A protein surface that mixes hydrophobic and charged side chains poses a double problem: a partner must cover the greasy patches while compensating any polar group that it strips of water. The target here, an archaeal ribbon-helix-helix protein containing a CopG domain, presented such a surface, built mostly from helices, to a 94-residue minibinder.

Target sequence: MSEISITAPEDIEIKIKMLAAGLHMDRSTVIRSIIDVGVRQKLIEYSLNQFMEKKVSLAKAAEIAGISIREMLDILNEKGIPLHISQKSIMKDFEAAMQ

Starting binder: GFRATAQELLSSVDLLNPGMPREITALVLIARYAAKDVHAAKQSTDRKRKADLRRLVRASVAEGLSEARKAKAETGDPVYDLIIEVFKGLRDLN

The two are predicted to dock like this:
Amino acid sequence: MSEISITAPEDIEIKIKMLAAGLHMDRSTVIRSIIDVGVRQKLIEYSLNQFMEKKVSLAKAAEIAGISIREMLDILNEKGIPLHISQKSIMKDFEAAMQ
Amino acid sequence: GFRATAQELLSSVDLLNPGMPREITALVLIARYAAKDVHAAKQSTDRKRKADLRRLVRASVAEGLSEARKAKAETGDPVYDLIIEVFKGLRDLN
Repeated sequence: MSEISITAPEDIEIKIKMLAAGLHMDRSTVIRSIIDVGVRQKLIEYSLNQFMEKKVSLAKAAEIAGISIREMLDILNEKGIPLHISQKSIMKDFEAAMQ
Repeated sequence: GFRATAQELLSSVDLLNPGMPREITALVLIARYAAKDVHAAKQSTDRKRKADLRRLVRASVAEGLSEARKAKAETGDPVYDLIIEVFKGLRDLN
């Protein structure tokens, strides 16, 4: 276990107090929860960017994010990059690989 | 050949359907990105960039094959056989 110390702006302090009251949690518990969510979200974003920039494979991206490959596949689908992808567009890319 | 297999795969799936299994959609997209990297490697005149792209294709193909084989074993869906063949084709084109 390690200690992390930071200085937060007053408006952030107020929001943390509101969350603690609303969620019936003490301040330290709220902060740990927020940090856990934030670190997980940032690692996912970072690893996906590394994958999209051709710096790491999908498996390596999932390892960096601390999630399974299946979870990473779900996130790729949810990112919506290909939610509107046509079969014609994808076939064009497959055909380009043959050239 | 690869074109026929790719066509059969894409005819077998509806990537615009939100009910399509997410594993199938994701694997098709990974194959698409690998295909884009194969093409980019062939077009690249920079030796380092070409080698880096080819390395990523090999990694993506290995990952895609592993995941498609696992999904086939878990579901029995023959679509994964088409996906496996597409990744094998990309490996050969690389």

All structures were computed, and every verdict on binding was a prediction from a modelled interface, not a measurement. Each round altered the working design, meaning the best binder so far.

## Round 1: S11->T and A31->L

Carrying S11->T and A31->L, the binder was predicted to bind like the starting design. In helix 1, T11 only grazed target Q87, where serine had made no lasting contact. In helix 2, L31 lay against target F94 as alanine had, so the added bulk found no new partner. Neither replacement was kept.

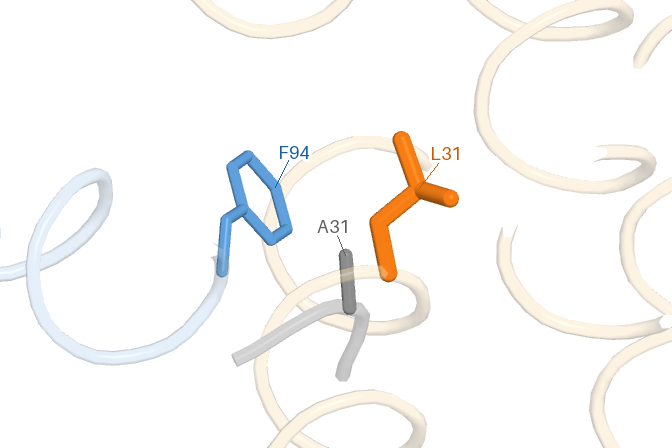
A31->L beside target F94, with the old side chain gray, the new one orange and target residues blue. These views use one predicted model apiece and draw its polar contacts as dashes; the text goes by what most predictions agree on, which may be fewer bonds.

## Round 2: E63->N

The binder with E63->N matched the working design in predicted binding. From helix 3, the glutamate had hydrogen-bonded to target S57 and the backbone of L58 and A59, whereas the shorter, neutral asparagine merely brushed A59. The contacts did not explain why this loss cost so little. The glutamate stayed.

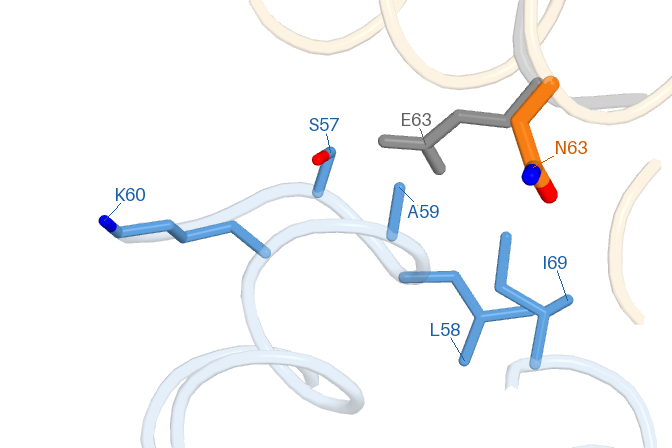
E63->N with target S57, L58, A59, K60 and I69.

## Round 3: A26->S

For predicted binding, A26->S was beneficial. This helix 2 position exchanged target L73 for I69, and the interface shifted around it. Binder L29 met target L73, binder I30 reached target I69, and binder R32 hydrogen-bonded to the backbone of target L83. Backbone hydrogen bonds to target Q87 and a salt bridge from binder E23 to target R70 disappeared. Since serine made no hydrogen bond to the target, the gain probably came from the resettled pose. S26 entered the working design.

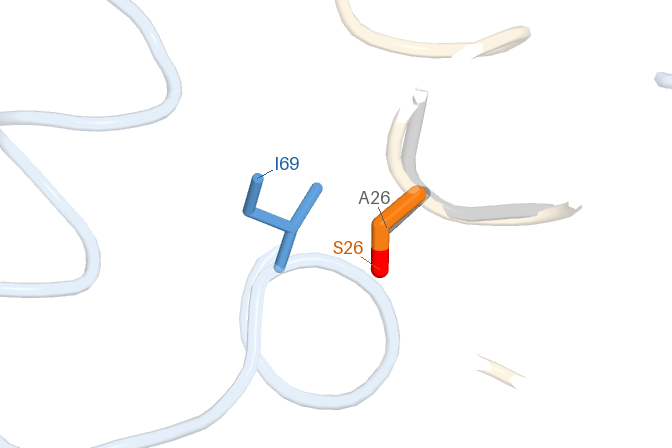
A26->S near target I69, with the old binder laid onto the new pose.

## Round 4: L29->I

With L29->I in helix 2, the binder was expected to bind worse than the working design. Leucine had rested on target L73, but isoleucine, which branches nearer the backbone, found no steady partner. Binder L16 and I30 also let go of target I85 and I69, respectively. Several polar contacts returned, but in this setting they apparently could not offset the lost packing. L29 was retained.

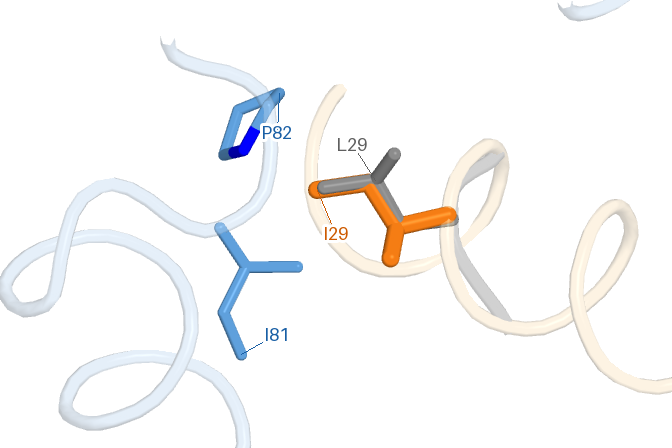
L29->I near target I81 and P82, with the old binder laid onto the new pose.

## Round 5: L29->I and A35->P

A binder combining L29->I and A35->P equalled the working design in modelled binding. This time I29 nestled among target L73, L83 and I85. Further along helix 2, P35 added target D93 and A97 to alanine's contact with F94, while binder K36 lost its salt bridge to target D93. Proline, which tends to bend helices, may have helped to seat the isoleucine. The pair was not adopted.

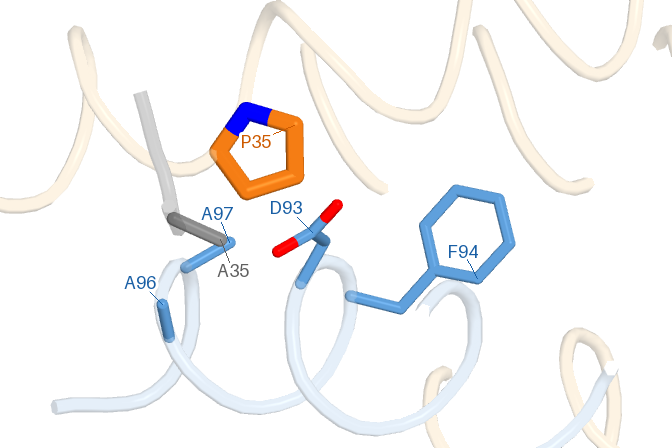
A35->P with target D93, F94, A96 and A97.

## Round 6: K36->R and L56->E

For computed binding, K36->R and L56->E together were highly beneficial. In helix 2, R36 preserved lysine's salt bridge to target D93. In helix 3, L56 had leaned on target K54 and V56, whereas E56 hydrogen-bonded to target S57 and lay against A59 and K60. Binder V28 gained target I90, and binder E63 now sat against target S68. A polar group at position 56 plausibly suited the target's serine hydroxyl, but neither replacement was tested alone, so the credit could not be divided. Both were carried forward.

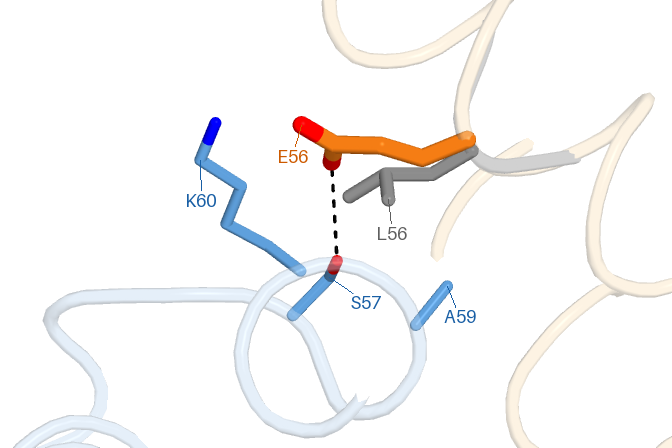
L56->E with target S57, A59 and K60, the old binder laid onto the new pose.

## Round 7: I30->L

Carrying I30->L, the binder was predicted to bind far worse than the working design. From the middle of helix 2, isoleucine had pressed against target I69, R70 and L73; leucine only skimmed L58, I69 and L73. Binder L29 also lost target L73, and binder E63 lost its hydrogen bond to the backbone of target I69. As the isomers are similarly hydrophobic, shape was the likely cause. I30 stayed.

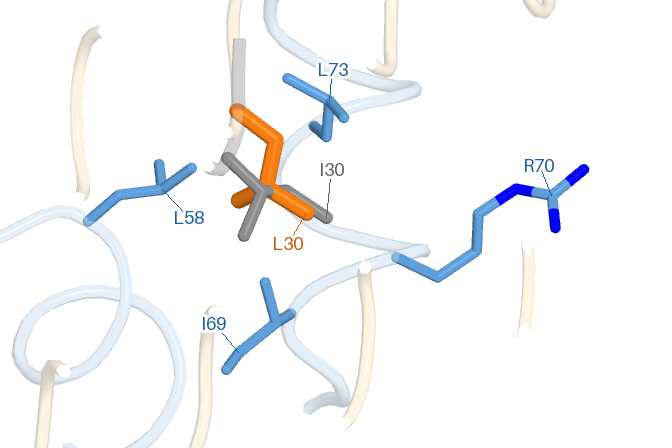
I30->L among target L58, I69, R70 and L73.

## Round 8: S26->V

The S26->V variant was level with the working design in predicted binding. Serine by now lay against target R70, and valine did the same, while binder L29 picked up target I85. The hydroxyl therefore seemed dispensable, although S26 remained in place.

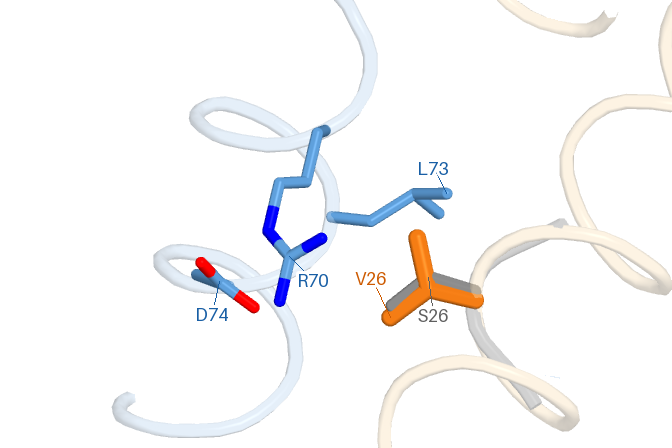
S26->V with target R70, L73 and D74.

## Round 9: L93->M

For modelled binding, L93->M in helix 4 was inconsequential. The flexible methionine covered target A97 and M98 just as leucine had, suggesting that either nonpolar chain suited this end of the site. The working design was unchanged.

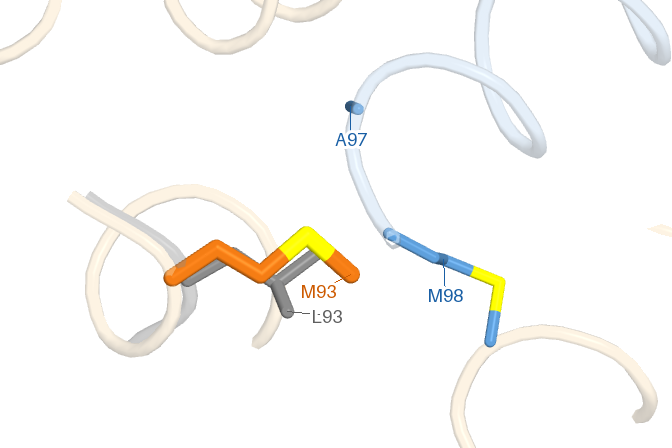
L93->M beside target A97 and M98.

## Round 10: I30->E and R32->M

With I30->E and R32->M, the binder was expected to bind far worse than the working design. E30 scarcely reached target I69 and R70, and put a charge where isoleucine had covered hydrocarbon. M32 still touched target I90 and D93, but lacked arginine's salt bridge to D93 and its hydrogen bonds to S89 and the H84 backbone. Either change to helix 2 could have been responsible, and both were discarded.

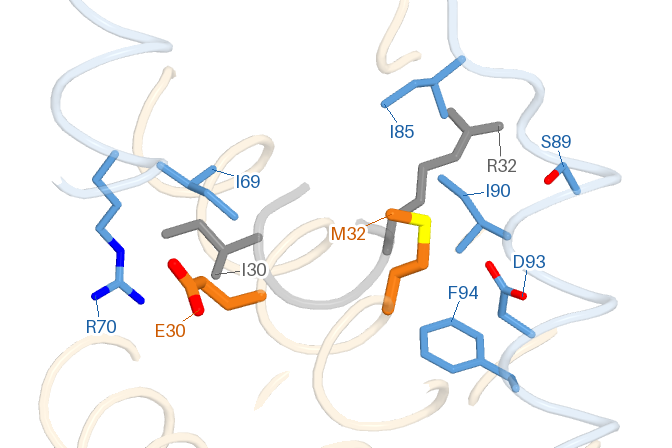
R32->M and I30->E with target I69, R70, I85, S89, I90, D93 and F94.

## Round 11: K42->M

The binder bearing K42->M matched the working design in computed binding. Late in helix 2, lysine had donated a hydrogen bond to the backbone of target A97; methionine instead lay along A97 and Q99. The exchange of a polar contact for packing appeared even, and K42 was kept.

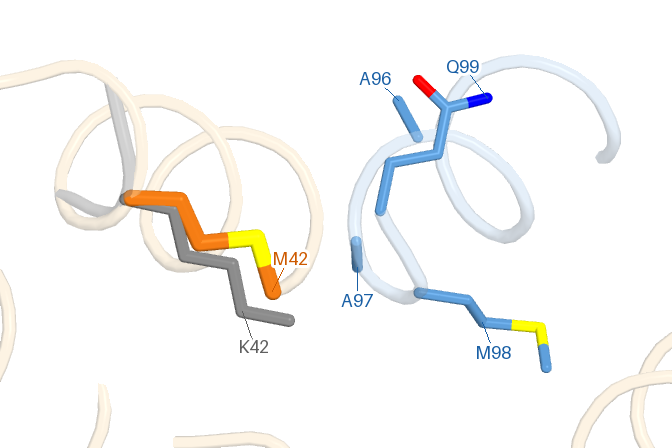
K42->M near target A96, A97, M98 and Q99.

## Round 12: E63->D

For predicted binding, E63->D was severely harmful. Binder E63 had changed partners since round 2, and now rested on target S68 and I69 while accepting hydrogen bonds from the backbone of I69 and R70. Backbone amides at the start of a helix are good partners for a carboxylate. Aspartate had the same charge but held no steady contact, probably because it was a methylene too short. The earlier tolerance of asparagine had belonged to a different pose. E63 stayed.

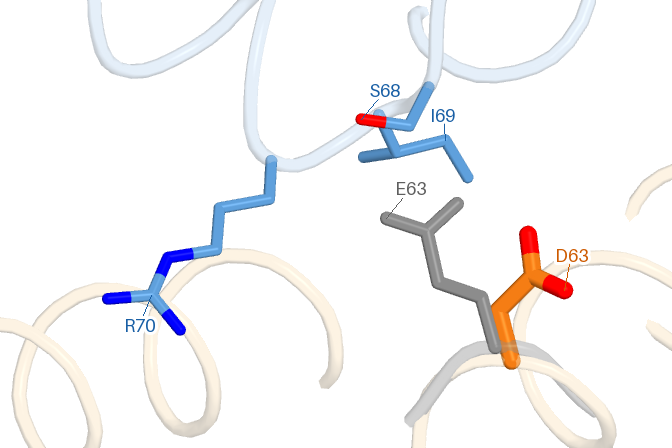
E63->D with target S68, I69 and R70.

## Round 13: L10->K

Carrying L10->K in helix 1, the binder was predicted to bind like the working design. Leucine had touched target Q87, I90, M91 and F94. Lysine held only I90 and M91, presumably through its hydrocarbon stem, and new packing by binder Q7 and L29 may have made up the difference. The replacement was not kept.

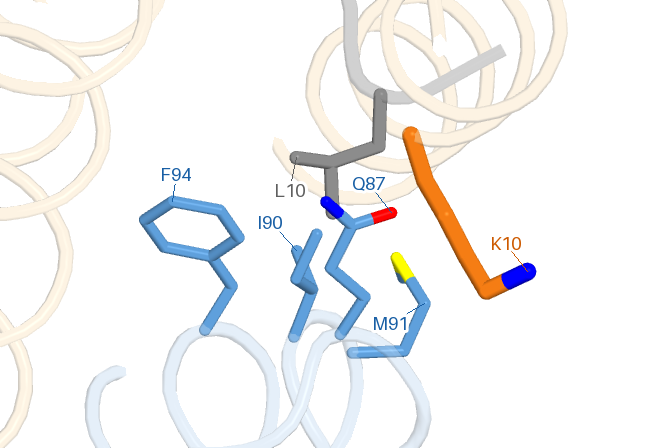
L10->K among target Q87, I90, M91 and F94.

## Round 14: V38->Y

The V38->Y variant kept pace with the working design in modelled binding. Like valine, the tyrosine on helix 2 met only target A97, so its ring seemed to add little. Binder L93 lost its own contact with that alanine, while binder Q7 and V13 gained contacts elsewhere. V38 remained.

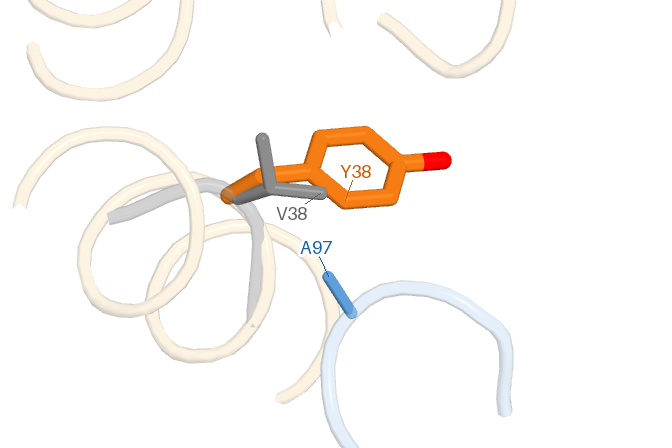
V38->Y beside target A97.

## Round 15: A35->D and E63->A

For computed binding, A35->D with E63->A was very harmful. No reliable pose emerged, so only the old contacts offered clues. Aspartate would have brought a charge to where A35 met target F94, and alanine could not have reproduced the hydrogen bonds from binder E63 to the target backbone. Their effects could not be separated, and neither was adopted.

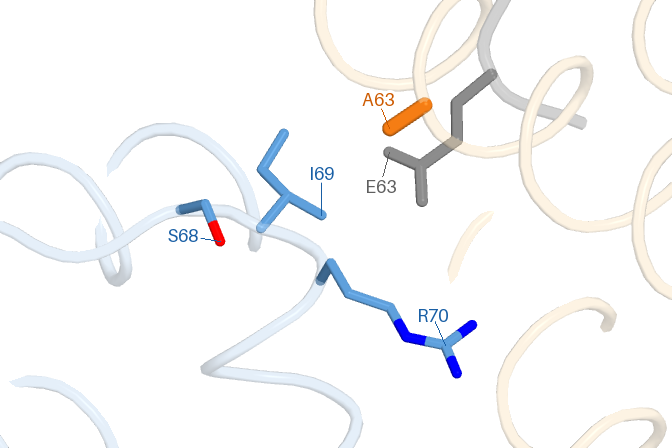
E63->A with target S68, I69 and R70.

## Round 16: E56->Q

With E56->Q, the binder was expected to bind like the working design. Glutamine preserved both the hydrogen bond to target S57 and the packing against A59 and K60, which suggested that the negative charge was unnecessary. E56 was retained.

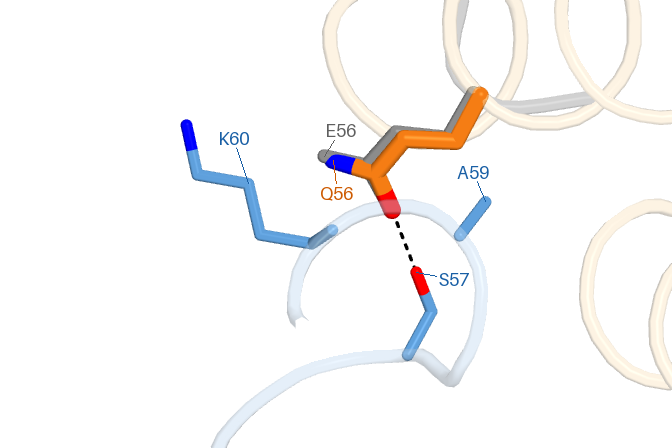
E56->Q with target S57, A59 and K60.

## The final design

The best design was that of round 6, which carried A26->S, K36->R and L56->E and was predicted to bind far better than the start, with a confidently modelled interface.

Final sequence: GFRATAQELLSSVDLLNPGMPREITSLVLIARYAARDVHAAKQSTDRKRKADLRREVRASVAEGLSEARKAKAETGDPVYDLIIEVFKGLRDLN

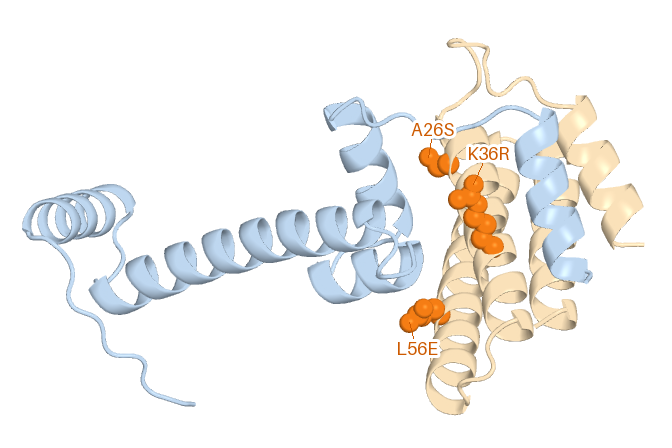
The final complex, with the target pale blue, the binder pale orange and the side chains that differ from the start as orange spheres.

The predictions favored closely fitted nonpolar side chains against target I69 and L73: isoleucine at binder position 30, supported by leucine at 29. Binder F2, A6, L10, A31, A35 and V86 covered target F94. Polar contacts flanked this packing, with binder R32 and R36 pairing with target D93, a glutamate or glutamine at binder position 56 meeting target S57, and a full-length glutamate at 63 reaching the target backbone.

Serine and valine served equally at binder position 26, and positions 10, 38, 42 and 93 each tolerated the alternative tried. The predictions argued against changing the branching at 30, or at 29 alone, and against shortening 63 in the final pose. Less certainly, because the evidence came from paired replacements, they disfavored removing the arginine at 32 or placing a carboxylate at 30 or 35, facing the target's hydrophobic patches.